The target is an NAD-dependent epimerase/dehydratase domain-containing protein from Chloroflexota.

Target sequence: MMAEYYLRYWNENQGLTFTALRYGNVYGPRQDPNGEAGVISIFARRFLTHEGVRIDWDGEQRKDYVFVGDVARANVQALKRGDNEIFCIGTGRPVSVNEIYQTLAKLTDFEAPITKAPKRPGDIYQAFFECGKAERILAWKPFVSFEEGAKATVDFFRQQA

Starting binder: MSDDDDDDGRYRIELRVPPGSVVELDIPKADLPEAVFEASLEAIGPYADDPRLRGVELEVTRL

Here is the predicted structure of the unmutated complex.
Amino acid sequence: MMAEYYLRYWNENQGLTFTALRYGNVYGPRQDPNGEAGVISIFARRFLTHEGVRIDWDGEQRKDYVFVGDVARANVQALKRGDNEIFCIGTGRPVSVNEIYQTLAKLTDFEAPITKAPKRPGDIYQAFFECGKAERILAWKPFVSFEEGAKATVDFFRQQA
Amino acid sequence: MSDDDDDDGRYRIELRVPPGSVVELDIPKADLPEAVFEASLEAIGPYADDPRLRGVELEVTRL
């Protein structure tokens, strides 16, 4: 936030062009199996190994999950349009943990046992972006639905097994 | 319409991807779309589903 403010100031005085893209929760195939893992990666692996999963809260907490390929396309669009702007890059369609569970259960044909847990400190019940500016100015919208992106992610982890 | 059809210049692209890497490219204009797409996948892909990944800052300088 403050860095973006200073970049805009420098652009006006130094002739520098910038674009800042703020992502929703990026997901998709991963190249580093030893990195930090979020809910989609953790659940996908456990479904494929027939292990249980933990669902915090009531499972209805929602985030805007945006596929990595769609994010890469947004970066390309930013080359052509939207100079000196900040964009939110997301789907505008938040997905709950319960929906992630059901999608993965269908894709893997497995009903993972559920362990319930309370709300974690700092968890947000609903987090998503208004993304109309990216469509209007970058001519960008997501191509990959959550169902399609989840399948690509599961397929990636199957190949790792 | 593209006013830049005649632009034979080279561009420096800086792609800052916290918590990941900074990718810097020095490439002709014609190569920008494909190079940025591939660099984006390479820089972002390892951090897919990583809760620390919040976005990217893209800086463009015509050389």
């Amino acid at each position: 936030m403050m860095a973006e403010y200073y970049l805009r100031y420098w652009n006006e005085n130094q002739g520098l062009t910038f674009t800042a893209l703020r992502y929703g929760n990026v997901y998709g195939p991963r190249q580093d199996p030893n990195g930090e893992a979020g809910v989609i990666s953790i659940f996908a692996r456990r479904f494929l190994t027939h292990e249980g999963v933990r669902i915090d809260w009531d499972g209805e907490q929602r985030k805007d999950y945006v596929f990595v390929g769609d994010v890469a396309r947004a970066n390309v669009q930013a080359l052509k349009r939207g100079d000196n702007e900040i964009f939110c890059i997301g789907t505008g369609r938040p997905v709950s943990v319960n929906e992630i569970y059901q999608t993965l259960a269908k894709l893997t044909d497995f009903e993972a046992p559920i362990t319930k847990a309370p709300k974690r400190p700092g968890d947000i019940y609903q987090a998503f972006f208004e993304c109309g500016k990216a469509e209007r100015i970058l001519a960008w919208k997501p191509f990959v639905s959550f169902e399609e992106g989840a399948k690509a992610t599961v397929d990636f982890f199957r190949q790792q097994a | 319409m593209s006013d830049d059809d005649d632009d034979d210049g080279r561009y420096r692209i800086e792609l800052r991807v916290p918590p990941g890497s900074v990718v810097e490219l020095d490439i002709p204009k014609a190569d920008l779309p494909e190079a940025v797409f591939e660099a984006s996948l390479e820089a972002i892909g390892p951090y897919a589903d990583d809760p620390r990944l919040r976005g990217v800052e893209l800086e463009v300088t015509r050389l």

All structures and changes in binding here are computed predictions, not measurements.

## Variant 1

Q: Binder V56, on strand 3, rests against target Y23. What does V56->Q do?

A: Computed binding goes down sharply, and the starting design remains the running best. No reliable pose emerges. Glutamine may be too long and flexible here, but there are no contacts to confirm it.

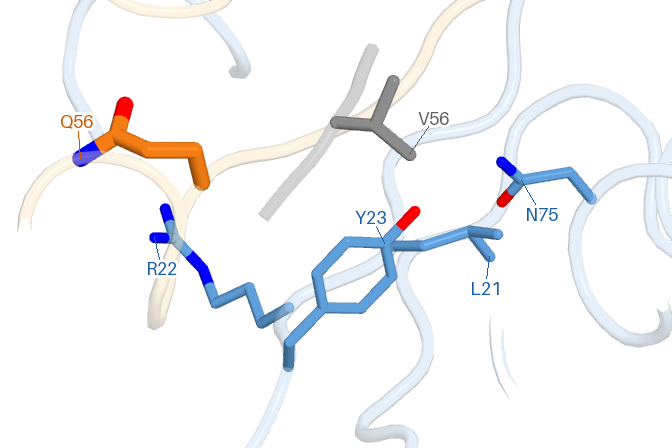
V56->Q overlaid on the earlier pose near target L21, R22, Y23 and N75, with the old side chain gray, the new one orange and target residues blue. The close-ups each come from a single predicted structure, whose polar contacts are dashed; some don't hold up in repeat predictions, and the text doesn't count them.

## Variant 2

Q: What if the same valine beside target Y23 takes the edit V56->D?

A: This is far inferior by the score and is dropped. D56 still touches Y23, while binder D49 loses a hydrogen bond to the target's G38 backbone. In this pose the carboxylate gains no polar partner, which may make it costly to shield from water.

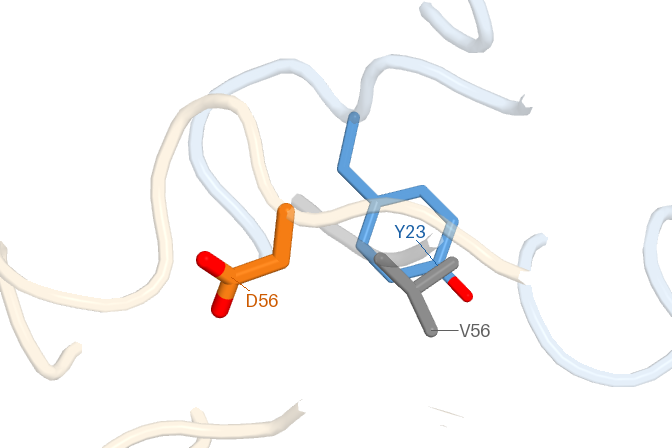
V56->D beside target Y23, with the old binder overlaid on the new pose.

## Variant 3

Q: Binder E59, on strand 3, has no lasting target contact. How does E59->R fare?

A: Computed binding goes up, making this the running best. R59 lies against target F18; binder M1 also reaches target K80, and binder I44 reaches target V71. Arginine's long chain and flat, positive tip probably suit the aromatic ring better than glutamate does.

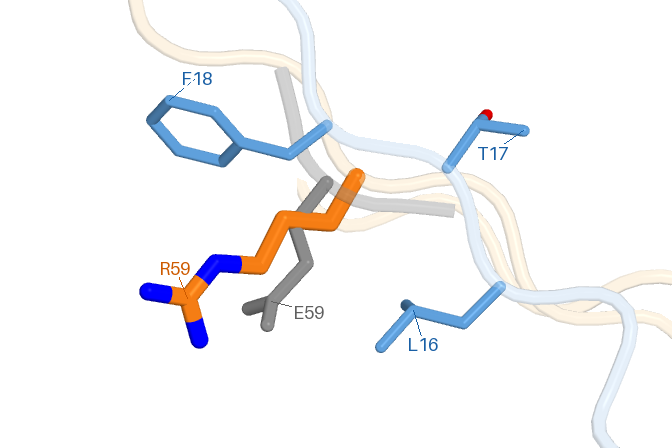
E59->R with target L16, T17 and F18.

## Variant 4

Q: Binder loop residue D49 hydrogen-bonds to the backbone of target V26 and G38 through S41, and to the S41 side chain. What follows from D49->Y?

A: Computed binding falls steeply, so D49 stays. Y49 keeps the V26 backbone bond, bonds to target G28 and touches target Y27, A37, I40 and S41, but the bonds to G38 through S41 vanish. A compact carboxylate likely caps the exposed backbone NH groups at the start of that target helix, which a ring cannot do.

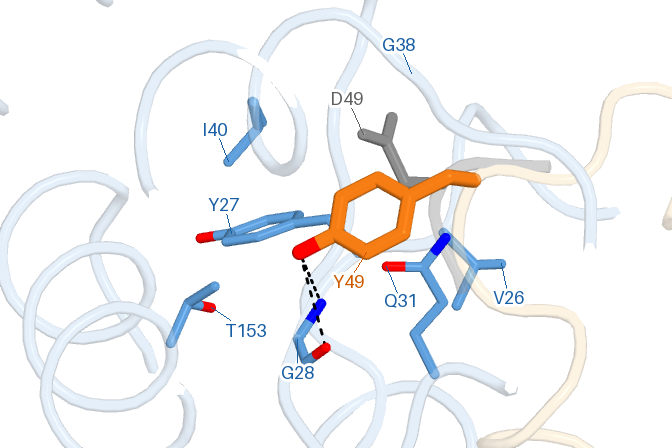
D49->Y with target V26, Y27, G28, Q31, G38, I40 and T153.

## Variant 5

Q: Binder F37, on helix 1, lies on target A72, R73 and V76. V56 now touches target L21 and Y23 and pairs with the L21 backbone. What about F37->Y/V56->D?

A: The pair is much inferior by the score and is set aside. The model finds no dependable pose, so contacts cannot show which edit is responsible, although V56->D has already cost predicted binding alone.

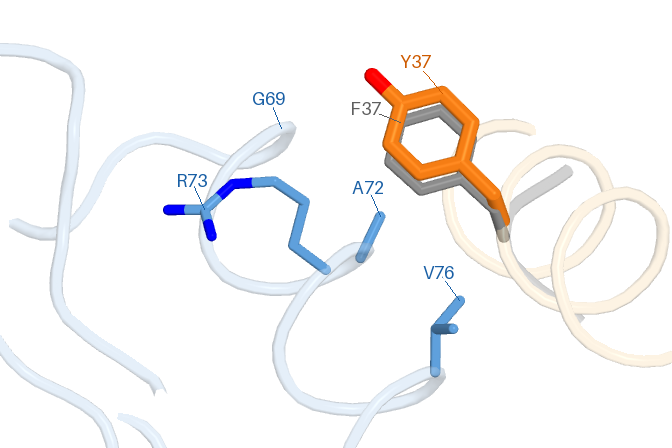
F37->Y with target G69, A72, R73 and V76.

## Variant 6

Q: Binder L25 and I27, on strand 2, have no steady hold on the target; F37 and V56 sit as just described. How does L25->S/I27->V/F37->Y/V56->D compare?

A: It is superior by the score, and all four edits enter the running best. Y37 keeps the phenylalanine's contacts. D56 keeps the valine's and adds hydrogen bonds to target Y23 and N75. Binder P33 gains target L79, and binder L58 gains N75.

Only L25->S/I27->V separates this from variant 5, yet neither new residue steadily touches the target. The smaller side chains may alter the binder's own packing so that D56 can find polar partners.

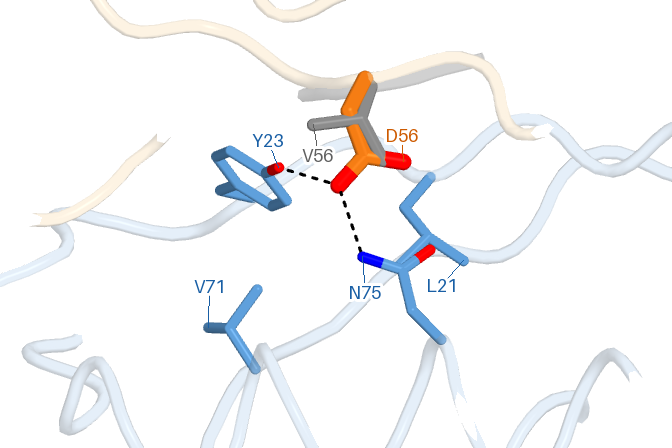
V56->D with target L21, Y23, V71 and N75.

## Variant 7

Q: In the binder, I44 touches target V68, P46 pairs with the target's D32 backbone, D49 bonds to target G38, I40 and S41, and L53 rests on target Y23 and V26. What does I44->V/P46->L/D49->E/L53->M give?

A: Computed binding goes far down, and nothing is kept. The binder shifts: V44 adds target R30 and Q31, L46 loses contact, and M53 only grazes target M1. E49 forms a salt bridge with target K63 but loses the aspartate's hydrogen bonds. That loss echoes variant 4, though any of the four edits could contribute.

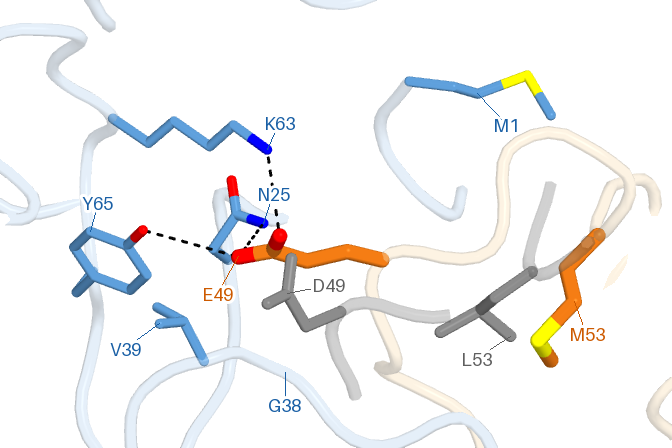
D49->E/L53->M with target M1, N25, G38, V39, K63 and Y65, the old binder overlaid on the new pose.

## Variant 8

Q: Binder P33 touches target L79, A48 touches target Y27 and G28, D50 touches target E36, and E57 touches target F18. What is the result of P33->W/A48->S/D50->Y/E57->Y?

A: The variant is markedly inferior by the score and is discarded. W33 spreads over target V76, L79 and K80, but the pose moves. S48 and Y57 only brush the target, Y50 has no stable contact, and binder D49 loses its backbone bond to target V26. The added bulk may unseat the binder, with no single edit clearly at fault.

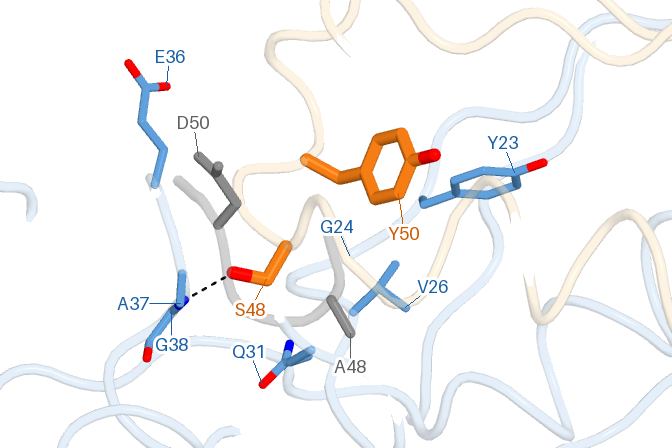
A48->S/D50->Y with target Y23, G24, V26, Q31, E36, A37 and G38.

## Variant 9

Q: On binder helix 1, V36 meets target N75, V76 and L79, while Y37 covers target A72, R73 and V76. How does V36->M/Y37->N do?

A: A large drop in computed binding leaves the running best unchanged, and the pose is uncertain. Small, polar asparagine plausibly covers this largely nonpolar patch poorly, though methionine may share the blame.

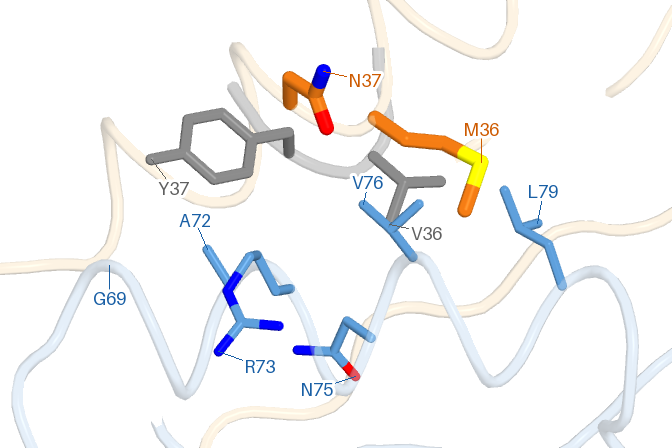
V36->M/Y37->N overlaid on the earlier pose near target G69, A72, R73, N75, V76 and L79.

## Variant 10

Q: Binder Y37 lies on that same patch, P51 on target E36 and R59 on target F18, while T61 skims target G15 and L16. What happens with Y37->I/P51->K/R59->V/T61->L?

A: By the score it is far inferior, so none of these edits survives. No trustworthy pose is found. Losing both the ring at 37 and the arginine from variant 3 could explain this, but the effects cannot be separated.

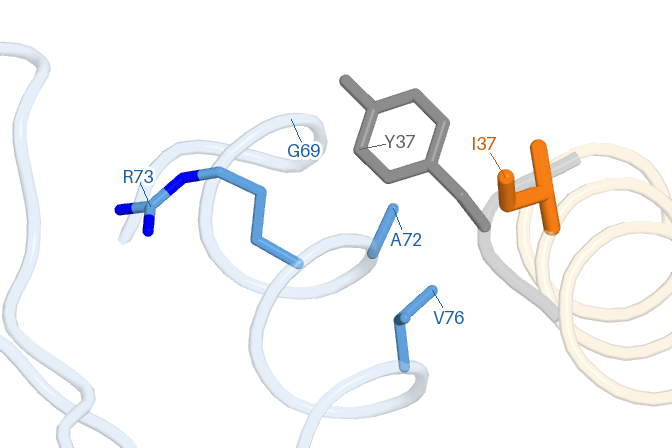
Y37->I with target G69, A72, R73 and V76.

## Variant 11

Q: Binder Y37 covers target A72, R73 and V76, and L53 sits on target Y23 and V26. What does Y37->N/L53->E do?

A: Computed binding goes down heavily, and the running best stands. Again the model cannot place the binder with confidence. Both edits put polar groups against largely nonpolar surfaces, a likely cost. Every variant lacking a ring at 37 has fared badly, but always with other edits present.

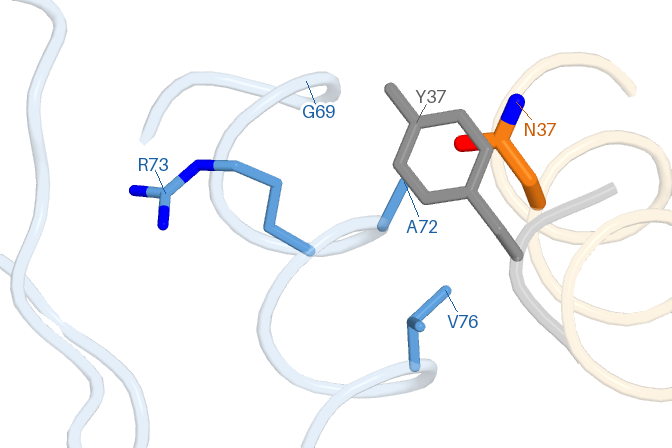
Y37->N with target G69, A72, R73 and V76.

## Variant 12

Q: Binder P46, in the loop after helix 1, makes a backbone hydrogen bond with target D32. What about P46->A?

A: This single edit is much inferior by the score, and proline is retained. A46 has no lasting contact and the pose shifts, separating binder P33 from target L79, binder A48 from target G28 and binder D56 from the target's L21 backbone. Proline's rigid ring probably shapes the loop that carries D49.

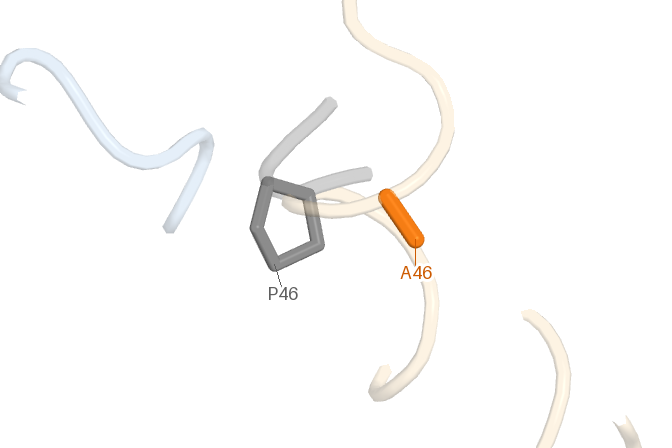
A close-up of P46->A, with the old binder overlaid on the new pose.

## Variant 13

Q: Binder L15, on strand 1, only grazes target N75. How does L15->V fare?

A: Computed binding is essentially unchanged, and the edit is not adopted. V15 grazes N75 too, and binder G55 gains a backbone hydrogen bond to target Y23. So marginal a contact seems to accept either nonpolar side chain.

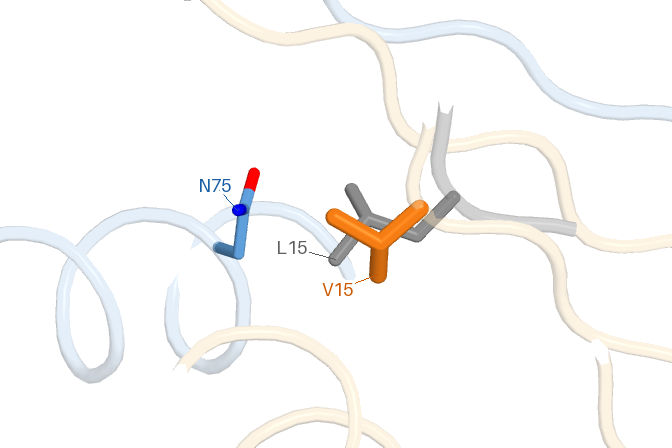
L15->V beside target N75.

## Variant 14

Q: Binder V60, on strand 3, pairs with the backbone of target T17. What does V60->I bring?

A: It is about level by the score, so valine stays. I60 keeps the pairing and reaches target L79, while binder A48 loses target G28. Both branched side chains suit a strand, and the backbone bond likely matters more than the extra carbon.

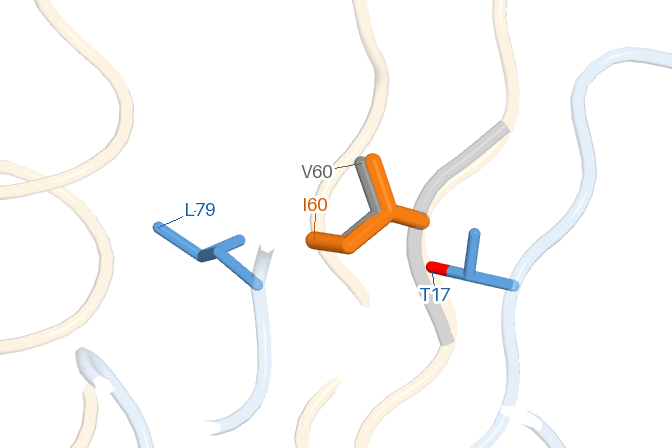
V60->I with target T17 and L79.

## Variant 15

Q: Binder L15 brushes target N75, and loop residue P19 has no regular target contact. What comes of L15->V/P19->Q?

A: Computed binding goes up, and the pair joins the running best. V15 still only brushes N75, and Q19 makes no steady contact. Binder I44 gains target V26, binder V60 adds a hydrogen bond to target T17, and binder D56 no longer packs against target Y23 but still bonds to it.

Since L15->V alone was neutral, P19->Q appears to make the difference, possibly only in combination. Its contacts do not explain why; it may relax the binder's fold.

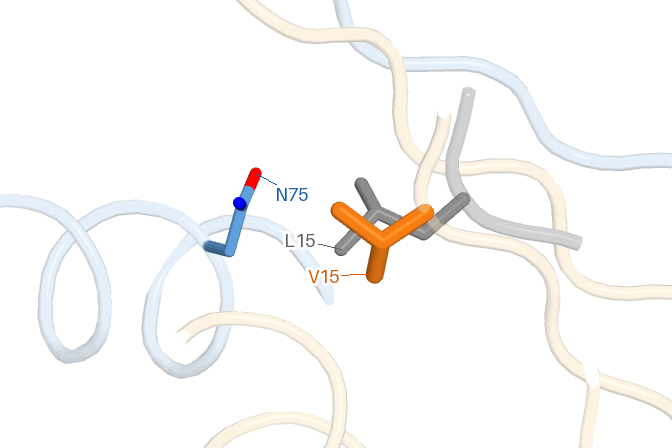
L15->V shown with target N75.

## Variant 16

Q: Binder P46 now lightly touches target R30, Q31 and D32. D56 bonds to target L21, Y23 and N75, R59 lies on target L16 and F18, and V60 bonds to target T17. How does P46->E/D56->V/R59->E/V60->I compare?

A: It is far inferior by the score and is not kept. E46 bonds to the target's D32 backbone but brings like charges together. V56 touches target Y5 and Y23 and pairs with target Y6 instead of L21. E59 merely grazes target R8, and I60 touches target L79 without the T17 bonds. Strand 3 appears to lose its alignment. V60->I was neutral earlier, so the other three edits are likelier causes.

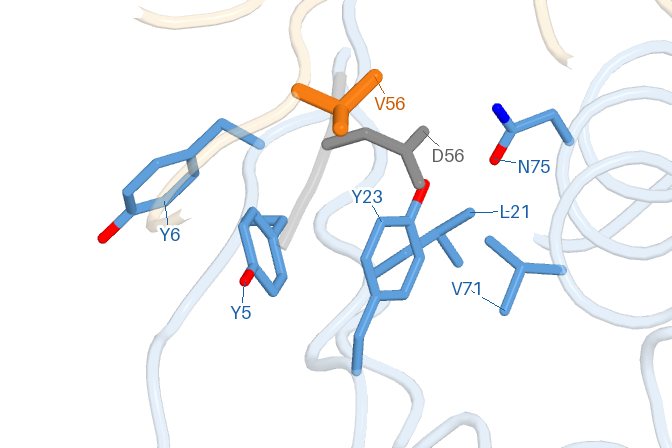
D56->V with target Y5, Y6, L21, Y23, V71 and N75.

## The overall best

Variant 15 is the overall best, carrying L15->V/P19->Q/L25->S/I27->V/F37->Y/V56->D/E59->R. It is far superior to the start by the score, and its interface is modelled with confidence.

Final binder: MSDDDDDDGRYRIEVRVPQGSVVESDVPKADLPEAVYEASLEAIGPYADDPRLRGDELRVTRL

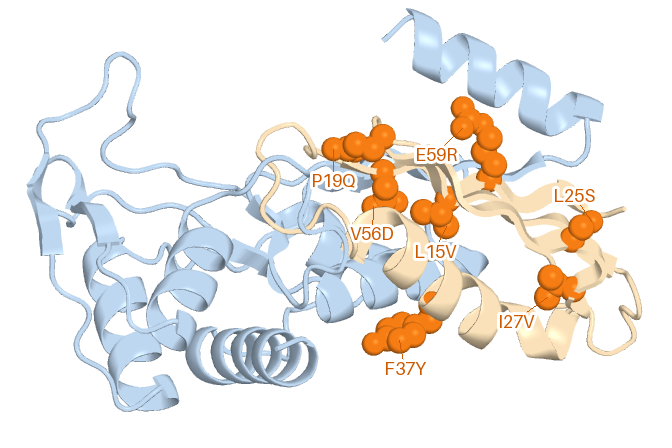
The whole final complex, with the target pale blue, the binder pale orange and side chains that differ from the start as orange spheres.

## What this target wants

The predictions favor a binder helix whose mostly nonpolar face, formed by P33, V36, Y37, L41 and I44, covers target V68, A72, V76 and L79, with S40 bonding to target N75. An aromatic ring at 37 is common to every running best.

In the following loop, they favor proline at 46 and aspartate at 49, which bonds to target G38 through S41. Leucine at 53 covers target Y23 and V26, though it was never changed alone.

They also favor binder strand 3 pairing with the backbone of target G15, T17, T19 and L21, with arginine at 59 over target F18 and valine or isoleucine at 60. Aspartate at 56, bonding to target Y23 and N75, is favored only in designs that also carry L25->S/I27->V, so residues away from the interface deserve attention too.

The predictions argue against replacing P46 or D49, putting glutamine at 56 in the starting design, stripping the ring from 37, or adding bulky contacts at the expense of the loop's hydrogen bonds.